# Side-chain changes in a minibinder against an actinomycete Nudix hydrolase domain-containing protein

The surface this binder covers is an exposed β-strand, the loops around it and a short neighbouring helix. It belongs to a Nudix hydrolase domain-containing protein from Actinomycetes, and it mixes aliphatic and aromatic side chains with scattered charges. The minibinder is 93 residues long.

Target sequence: MRDGDGWTQCTLGHRHWGLFGAAGLLAVTVGRPYVLMQHRAPWSHGGDTWGVPGGARGSTETARVAAERETVEETALDVSRLTQVGEHVADHGTWSYTTIVATVPERLPVVPDRESVALLWVPADEVTSLPLLPAFAAAWPALQALLP

Starting binder sequence: MNLDAIRATGTVLKKTDDYLIVEFTAYDAETGASGENFPFLTQRLPRDKETGKYFVPRLLPSDPEPIWVEEEEVIAAAKERFRKLVIYILRSR

All structures and effects described here are computed from models of the interface, not measured.

In the starting design, binder Phe40, Thr42 and Arg44 pair backbone to backbone with target Trp121, Leu119 and Val117. The binder loop leading into this strand meets target Arg32, Tyr34 and Arg107, while the binder's C-terminal helix lies against target Glu126, Ser129 and Leu130. Every change is made in the binder, and each mutant is compared with the template, meaning the best design up to that point.

## Arg44Val

Arg44Val is predicted to diminish binding severely, so the starting design remains the template. Binder Arg44 lies along target Pro112, Asp113 and Arg114 while its backbone pairs with target Val117. The valine mutant cannot be placed reliably on the target, so its contacts are unknown. A reasonable inference is that a short, branched side chain cannot cover this loop as the long arginine does.

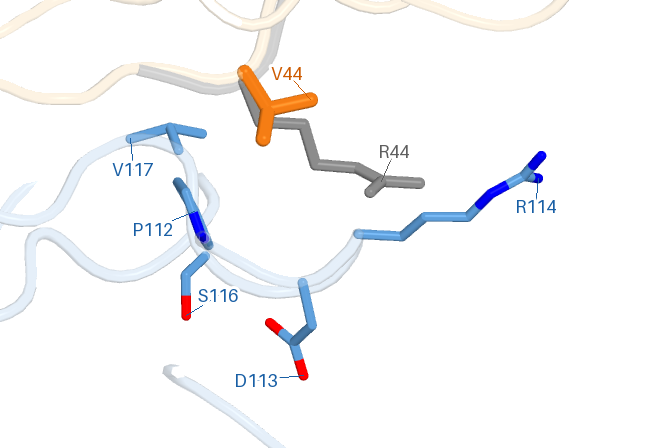
Arg44Val, with the old side chain in gray, the new one in orange, and target Pro112, Asp113, Arg114, Ser116 and Val117 in blue. Each close-up shows one of several predicted models, with close polar atoms joined by dashes; some don't hold up in repeat predictions, and the text doesn't count them.

## Tyr88His

Tyr88His is expected to help, and this mutant becomes the template. On the binder helix, tyrosine rests against target Ser129. Histidine keeps that packing and adds a hydrogen bond to the serine's backbone, probably because its smaller ring puts a nitrogen at a suitable distance. Elsewhere, the backbone of binder Gly35 gains a hydrogen bond to target Arg107.

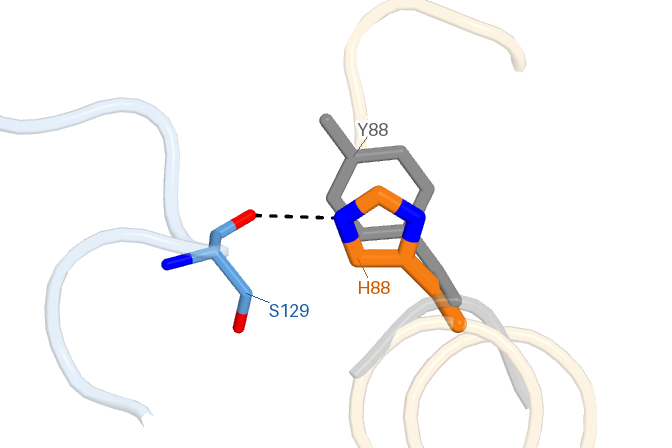
Tyr88His beside target Ser129.

## Arg47Lys

Arg47Lys leaves predicted binding about the same and is not kept. Neither residue makes a lasting target contact from this position, further along the pairing strand, and the positive charge is preserved. Binder Pro39 picks up packing against target Leu120 without evident benefit.

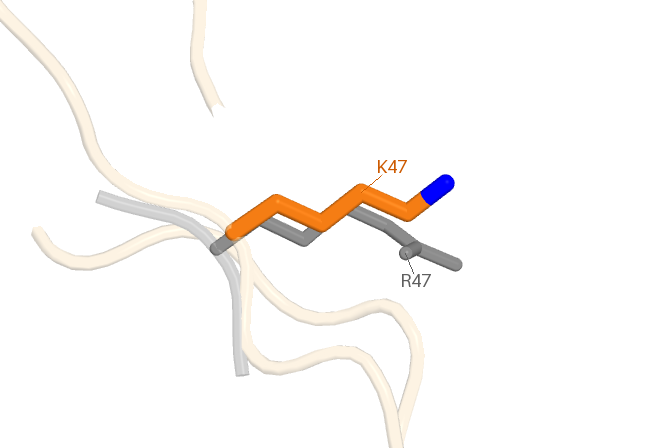
Arg47Lys, with no target residue near enough to be drawn.

## Ile21Tyr+Arg93Trp

Together, Ile21Tyr+Arg93Trp are expected to hurt badly, and the template stays. At position 21, on the binder's second strand, tyrosine touches target Val111 and Pro112 as isoleucine does, though binder Thr42 loses contact with target Val110.

At the binder's C-terminus, Arg93 packs against target Glu126 and forms a salt bridge with it, despite the like charge of target Arg32 nearby. Tryptophan finds no stable partner. Losing the charge pair is a plausible cost, but this mutant cannot apportion the damage between the changes.

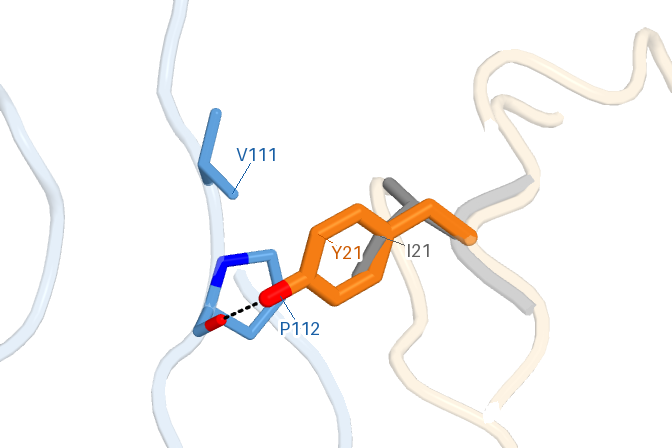
The Ile21Tyr change next to target Val111 and Pro112.

## Glu36Gln

Predicted binding hardly moves with Glu36Gln, which is set aside. In the template, this binder loop residue hydrogen-bonds to target Tyr34 through its backbone, and glutamine does the same. That suggests the negative charge contributes little. Binder Ile21 loses its contact with target Pro112 at no apparent cost.

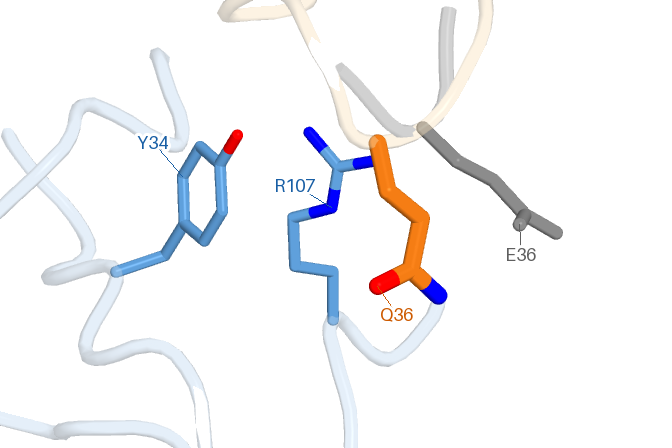
Glu36Gln near target Tyr34 and Arg107.

## Thr42Phe

Thr42Phe is expected neither to help nor to hurt, so threonine stays. Phenylalanine preserves the backbone pairing with target Leu119 and the packing against target Val110 and Pro112, and it also reaches target Pro109. Binder Pro39 gains contact with target Leu120. There seems to be room for a ring here, but touching more surface does not automatically improve a design.

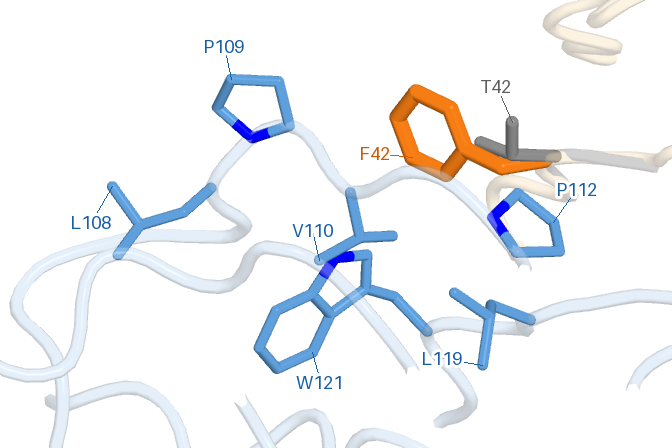
Thr42Phe among target Leu108, Pro109, Val110, Pro112, Leu119 and Trp121.

## Glu36Asp+Phe55Pro

The pair Glu36Asp+Phe55Pro is predicted to diminish binding and is dropped. Binder Asp36 keeps the backbone bond to target Tyr34, adds another to target Arg32 and forms a salt bridge with target Arg107. On the binder's fourth strand, however, Phe55 lies against target Pro42 and Trp43, and proline gives up that packing.

Binder Leu59 also loses its backbone bond to target Trp50, and binder Ile21 and Thr42 shed some packing. Proline lacks both an aromatic ring and the backbone NH that a strand normally uses, which makes it the likelier culprit, although it is not tested alone.

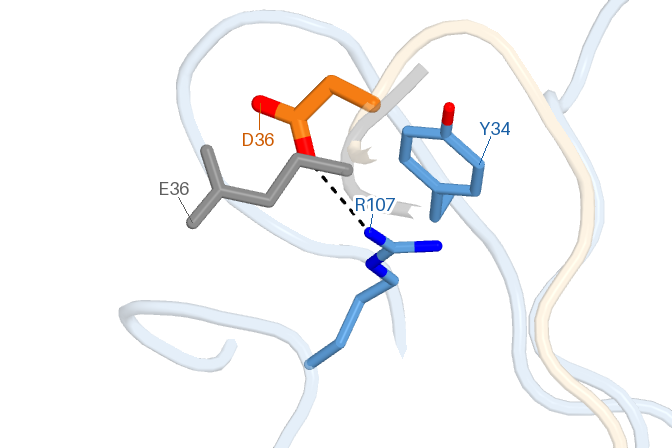
The Glu36Asp change with target Tyr34 and Arg107.

## Glu36Phe

Glu36Phe makes no appreciable difference to predicted binding, and the template is unchanged. Even with a large hydrophobic ring replacing the acid, the binder backbone still hydrogen-bonds to target Tyr34. As with glutamine, the main chain appears to do the work.

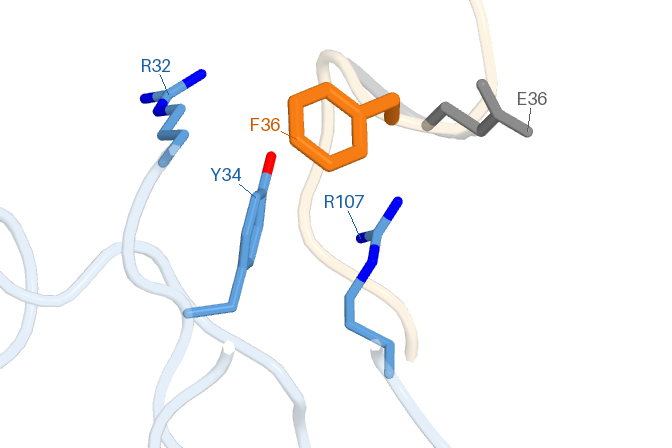
Glu36Phe near target Arg32, Tyr34 and Arg107.

## Phe38Leu+Pro46Ser

Phe38Leu+Pro46Ser is expected to hurt and is not carried forward. In the binder loop, Leu38 retains the backbone bond that phenylalanine makes to target Arg107. On the pairing strand, binder Pro46 rests against target Trp43, a favorable ring-on-ring arrangement that serine loses. Binder Ile89 also parts from target Val122, and new hydrogen bonds from binder Asn37 to target Arg32 and Tyr34 evidently do not compensate. Either change could be responsible.

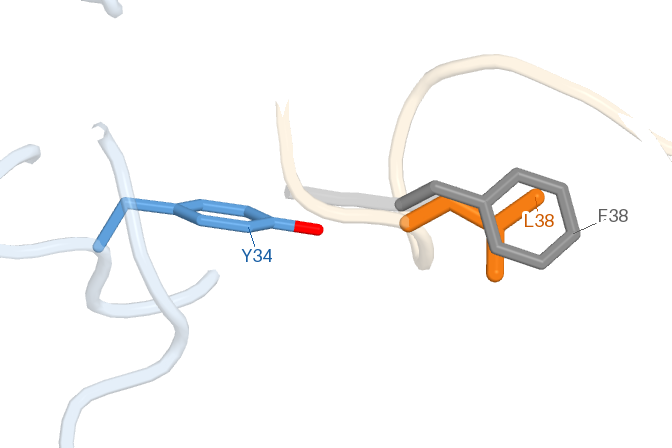
The Phe38Leu change of the double mutant, beside target Tyr34.

## Phe38Leu

On its own, Phe38Leu is predicted to diminish binding, so phenylalanine stays. The backbone bond to target Arg107 survives, and the contacts do not explain the loss. The ring may help hold the binder loop in shape. This change could therefore account for the preceding result, leaving the effect of Pro46Ser unresolved.

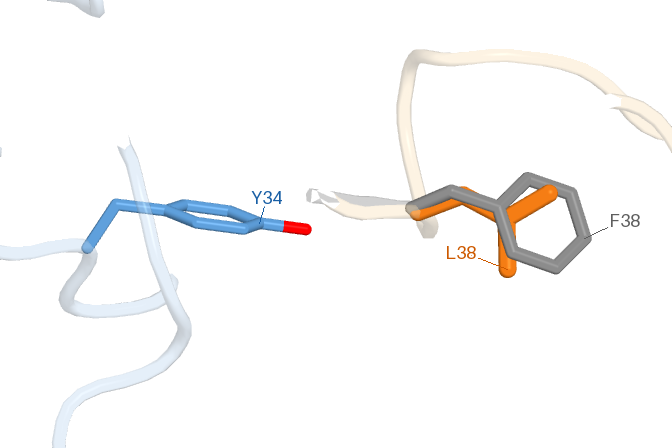
Phe38Leu beside target Tyr34.

## Thr42Val+Gln43Met

Thr42Val+Gln43Met is predicted to boost binding, and both changes join His88 in the template. Binder Val42 keeps threonine's packing against target Val110 and Pro112 and its backbone pairing with target Leu119. Binder Gln43 rests on target Ala118, whereas methionine only grazes target Pro112, Val117 and Ala118. Binder Ile89 loses contact with target Val122.

The contacts offer no clear reason for the gain. Valine replaces a hydroxyl with a methyl group, which may suit these nonpolar neighbours while keeping a shape that favors strands. Still, neither change can be credited separately.

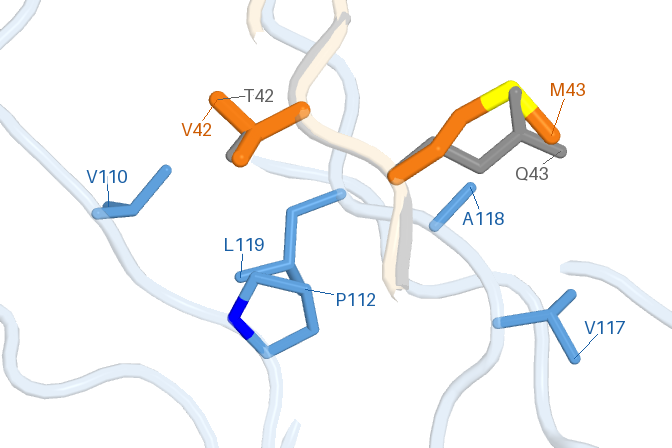
Thr42Val+Gln43Met opposite target Val110, Pro112, Val117, Ala118 and Leu119.

## Ile89Tyr

Ile89Tyr is expected to hurt, and the template keeps isoleucine. From the binder helix, Ile89 packs against target Glu126 and Leu130. Tyrosine keeps the glutamate contact but trades the leucine for target Pro123. Binder Ser92 gains a hydrogen bond to target Glu126, while binder Arg93 loses its packing and salt bridge there. The bulky ring seems to sacrifice an aliphatic contact and disturb the adjacent charge pair.

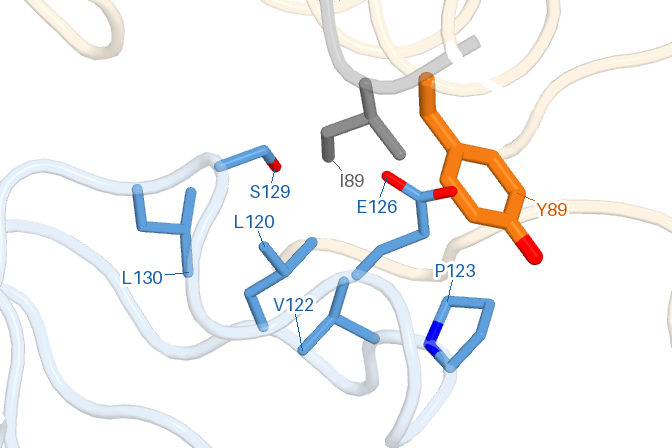
Ile89Tyr among target Leu120, Val122, Pro123, Glu126, Ser129 and Leu130.

## Leu41Tyr

Leu41Tyr is predicted to diminish binding sharply and is discarded. Binder Leu41 projects from the pairing strand onto target Ala118 and Leu120. Tyrosine keeps those contacts and reaches target Trp50, but binder Leu59 loses its backbone bond to that tryptophan, and binder Leu85 comes away from target Leu120. The likely problem is crowding where the binder's strand, loop and helix converge.

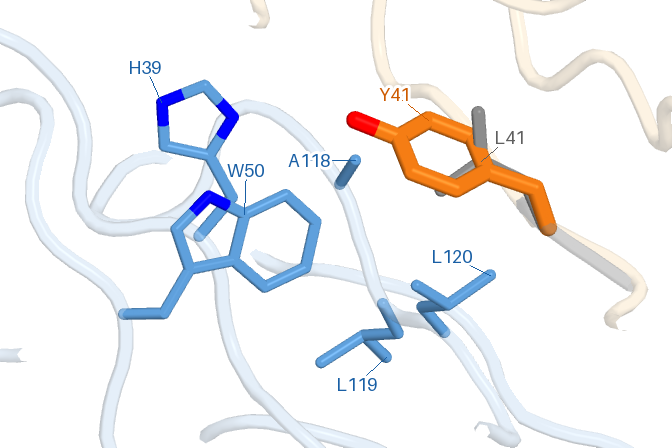
Leu41Tyr with target His39, Trp50, Ala118, Leu119 and Leu120.

## Glu36Asp+Leu60Met

With Glu36Asp+Leu60Met, predicted binding stays level, and neither change is adopted. In the current template, binder Glu36 makes backbone bonds to target Arg32 and Tyr34 and a salt bridge with target Arg107, all of which aspartate reproduces. At binder loop position 60, leucine and methionine alike just brush target Pro131.

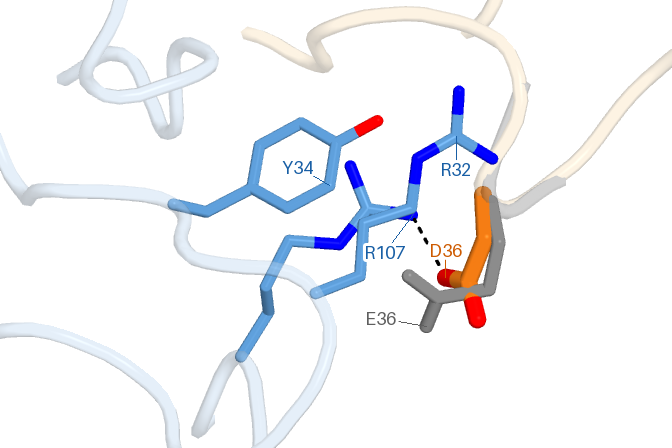
The Glu36Asp change near target Arg32, Tyr34 and Arg107.

## Ile21Tyr

Ile21Tyr alone is expected to hurt and is left out. Isoleucine covers target Val111 and Pro112, whereas tyrosine here touches only the valine. Binder Val42 also loses target Val110, echoing the earlier mutant containing Tyr21, so the ring may disturb the neighbouring strand's fit. New hydrogen bonds, from binder Arg44 to the backbone of target Arg114 and from the backbone of binder Arg58 to target His39, do not rescue it.

The loss is smaller than with Ile21Tyr+Arg93Trp. That hints at a separate cost for Arg93Trp, although the templates differ.

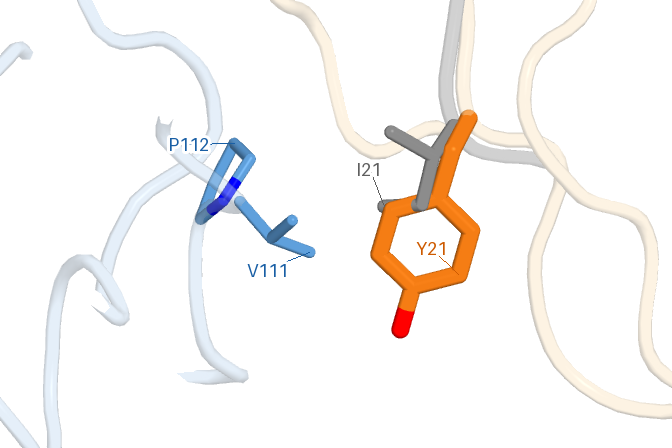
Ile21Tyr against target Val111 and Pro112.

## Glu36Ala

Glu36Ala is predicted to be roughly neutral, so glutamate remains. Alanine gives up the salt bridge with target Arg107 but keeps the backbone bonds to target Arg32 and Tyr34. This is the clearest sign that the charge pair is dispensable, as salt bridges exposed to water often are.

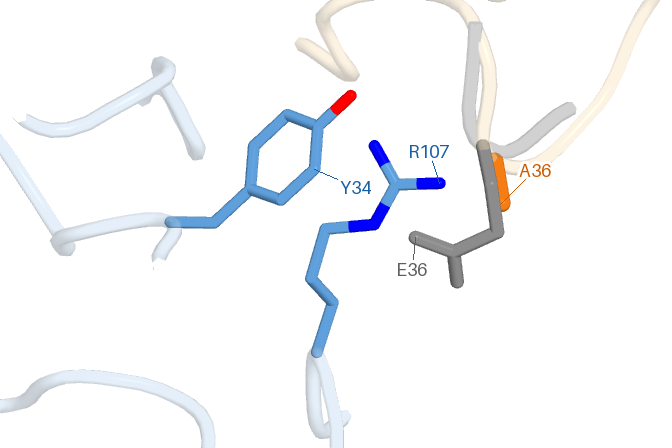
Glu36Ala beside target Tyr34 and Arg107.

## Phe40Ile

Phe40Ile is expected to help and enters the template. Like phenylalanine, isoleucine packs against target Arg107 and Trp121 and pairs with the tryptophan's backbone. Binder Phe55 loses contact with target Pro42, so added contacts do not explain the improvement. One possibility is that a β-branched residue steadies the start of the pairing strand.

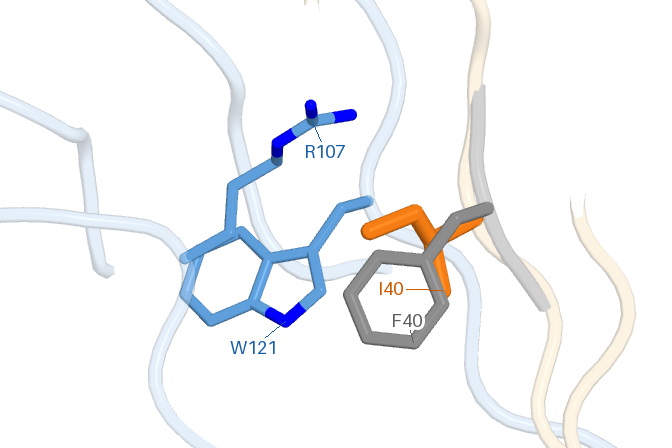
Phe40Ile with target Arg107 and Trp121.

## Leu41Val+Glu65Gly

Leu41Val+Glu65Gly leaves expected binding essentially unchanged, and the template stands. Binder Val41 still touches target Leu120 but no longer reaches target Ala118, while binder loop position 65 has no persistent target contact in either form. Binder Phe55 gains packing against target Pro42 and Val117, and the backbone of binder Arg58 bonds to target His39. In this pairing at least, shrinking residue 41 is tolerated far better than enlarging it to tyrosine.

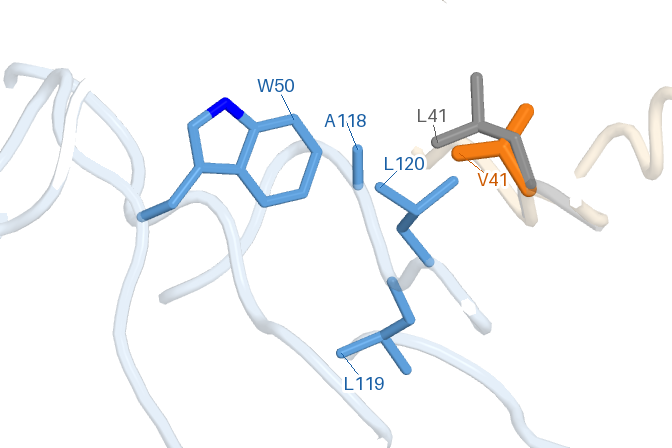
The Leu41Val change near target Trp50, Ala118, Leu119 and Leu120.

## Phe40Ile+Thr42Val+Gln43Met+Tyr88His

The best design overall carries Phe40Ile+Thr42Val+Gln43Met+Tyr88His. It is predicted to bind far better than the starting design, and its interface is modelled with confidence.

Final binder sequence: MNLDAIRATGTVLKKTDDYLIVEFTAYDAETGASGENFPILVMRLPRDKETGKYFVPRLLPSDPEPIWVEEEEVIAAAKERFRKLVIHILRSR

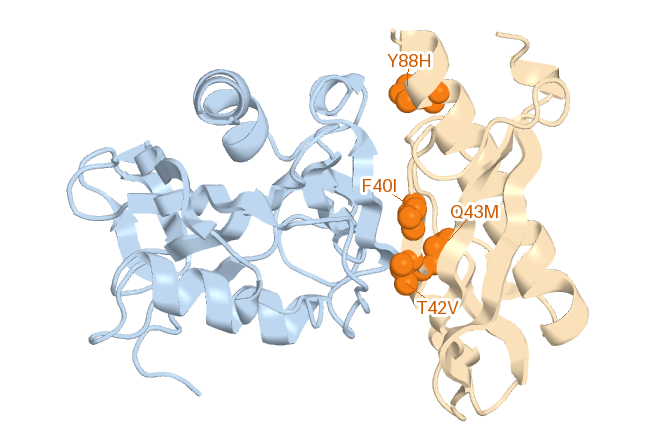
The whole final complex, with the target in pale blue, the binder in pale orange and the side chains that differ from the start as orange spheres.

## What this target wants from a binder

The predictions favor a binder strand that pairs with target Val117, Leu119 and Trp121 and presents compact hydrophobic side chains. On the binder, that means isoleucine at 40, leucine or possibly valine at 41, and valine at 42 together with methionine at 43. The long Arg44 completes the strand by covering the target loop from Pro112 to Arg114.

Around that strand, the models favor binder Ile21 against target Val111 and Pro112, phenylalanine at binder position 38, and probably binder Phe55 against target Trp43. At the helical end, they favor binder His88 bonding to the backbone of target Ser129, binder Ile89 on target Leu130, and probably binder Arg93 paired with target Glu126. Binder position 36 accepts varied side chains, apparently because it acts through its backbone, and positions 47 and 60 tolerate the conservative changes tried.

The predictions argue against tyrosine at binder positions 21, 41 and 89, valine at 44 and leucine at 38. Less certainly, they also disfavor proline at 55 and tryptophan at 93. Above all, they favor side chains that fit without dislodging their neighbours over larger ones that merely reach more of the target.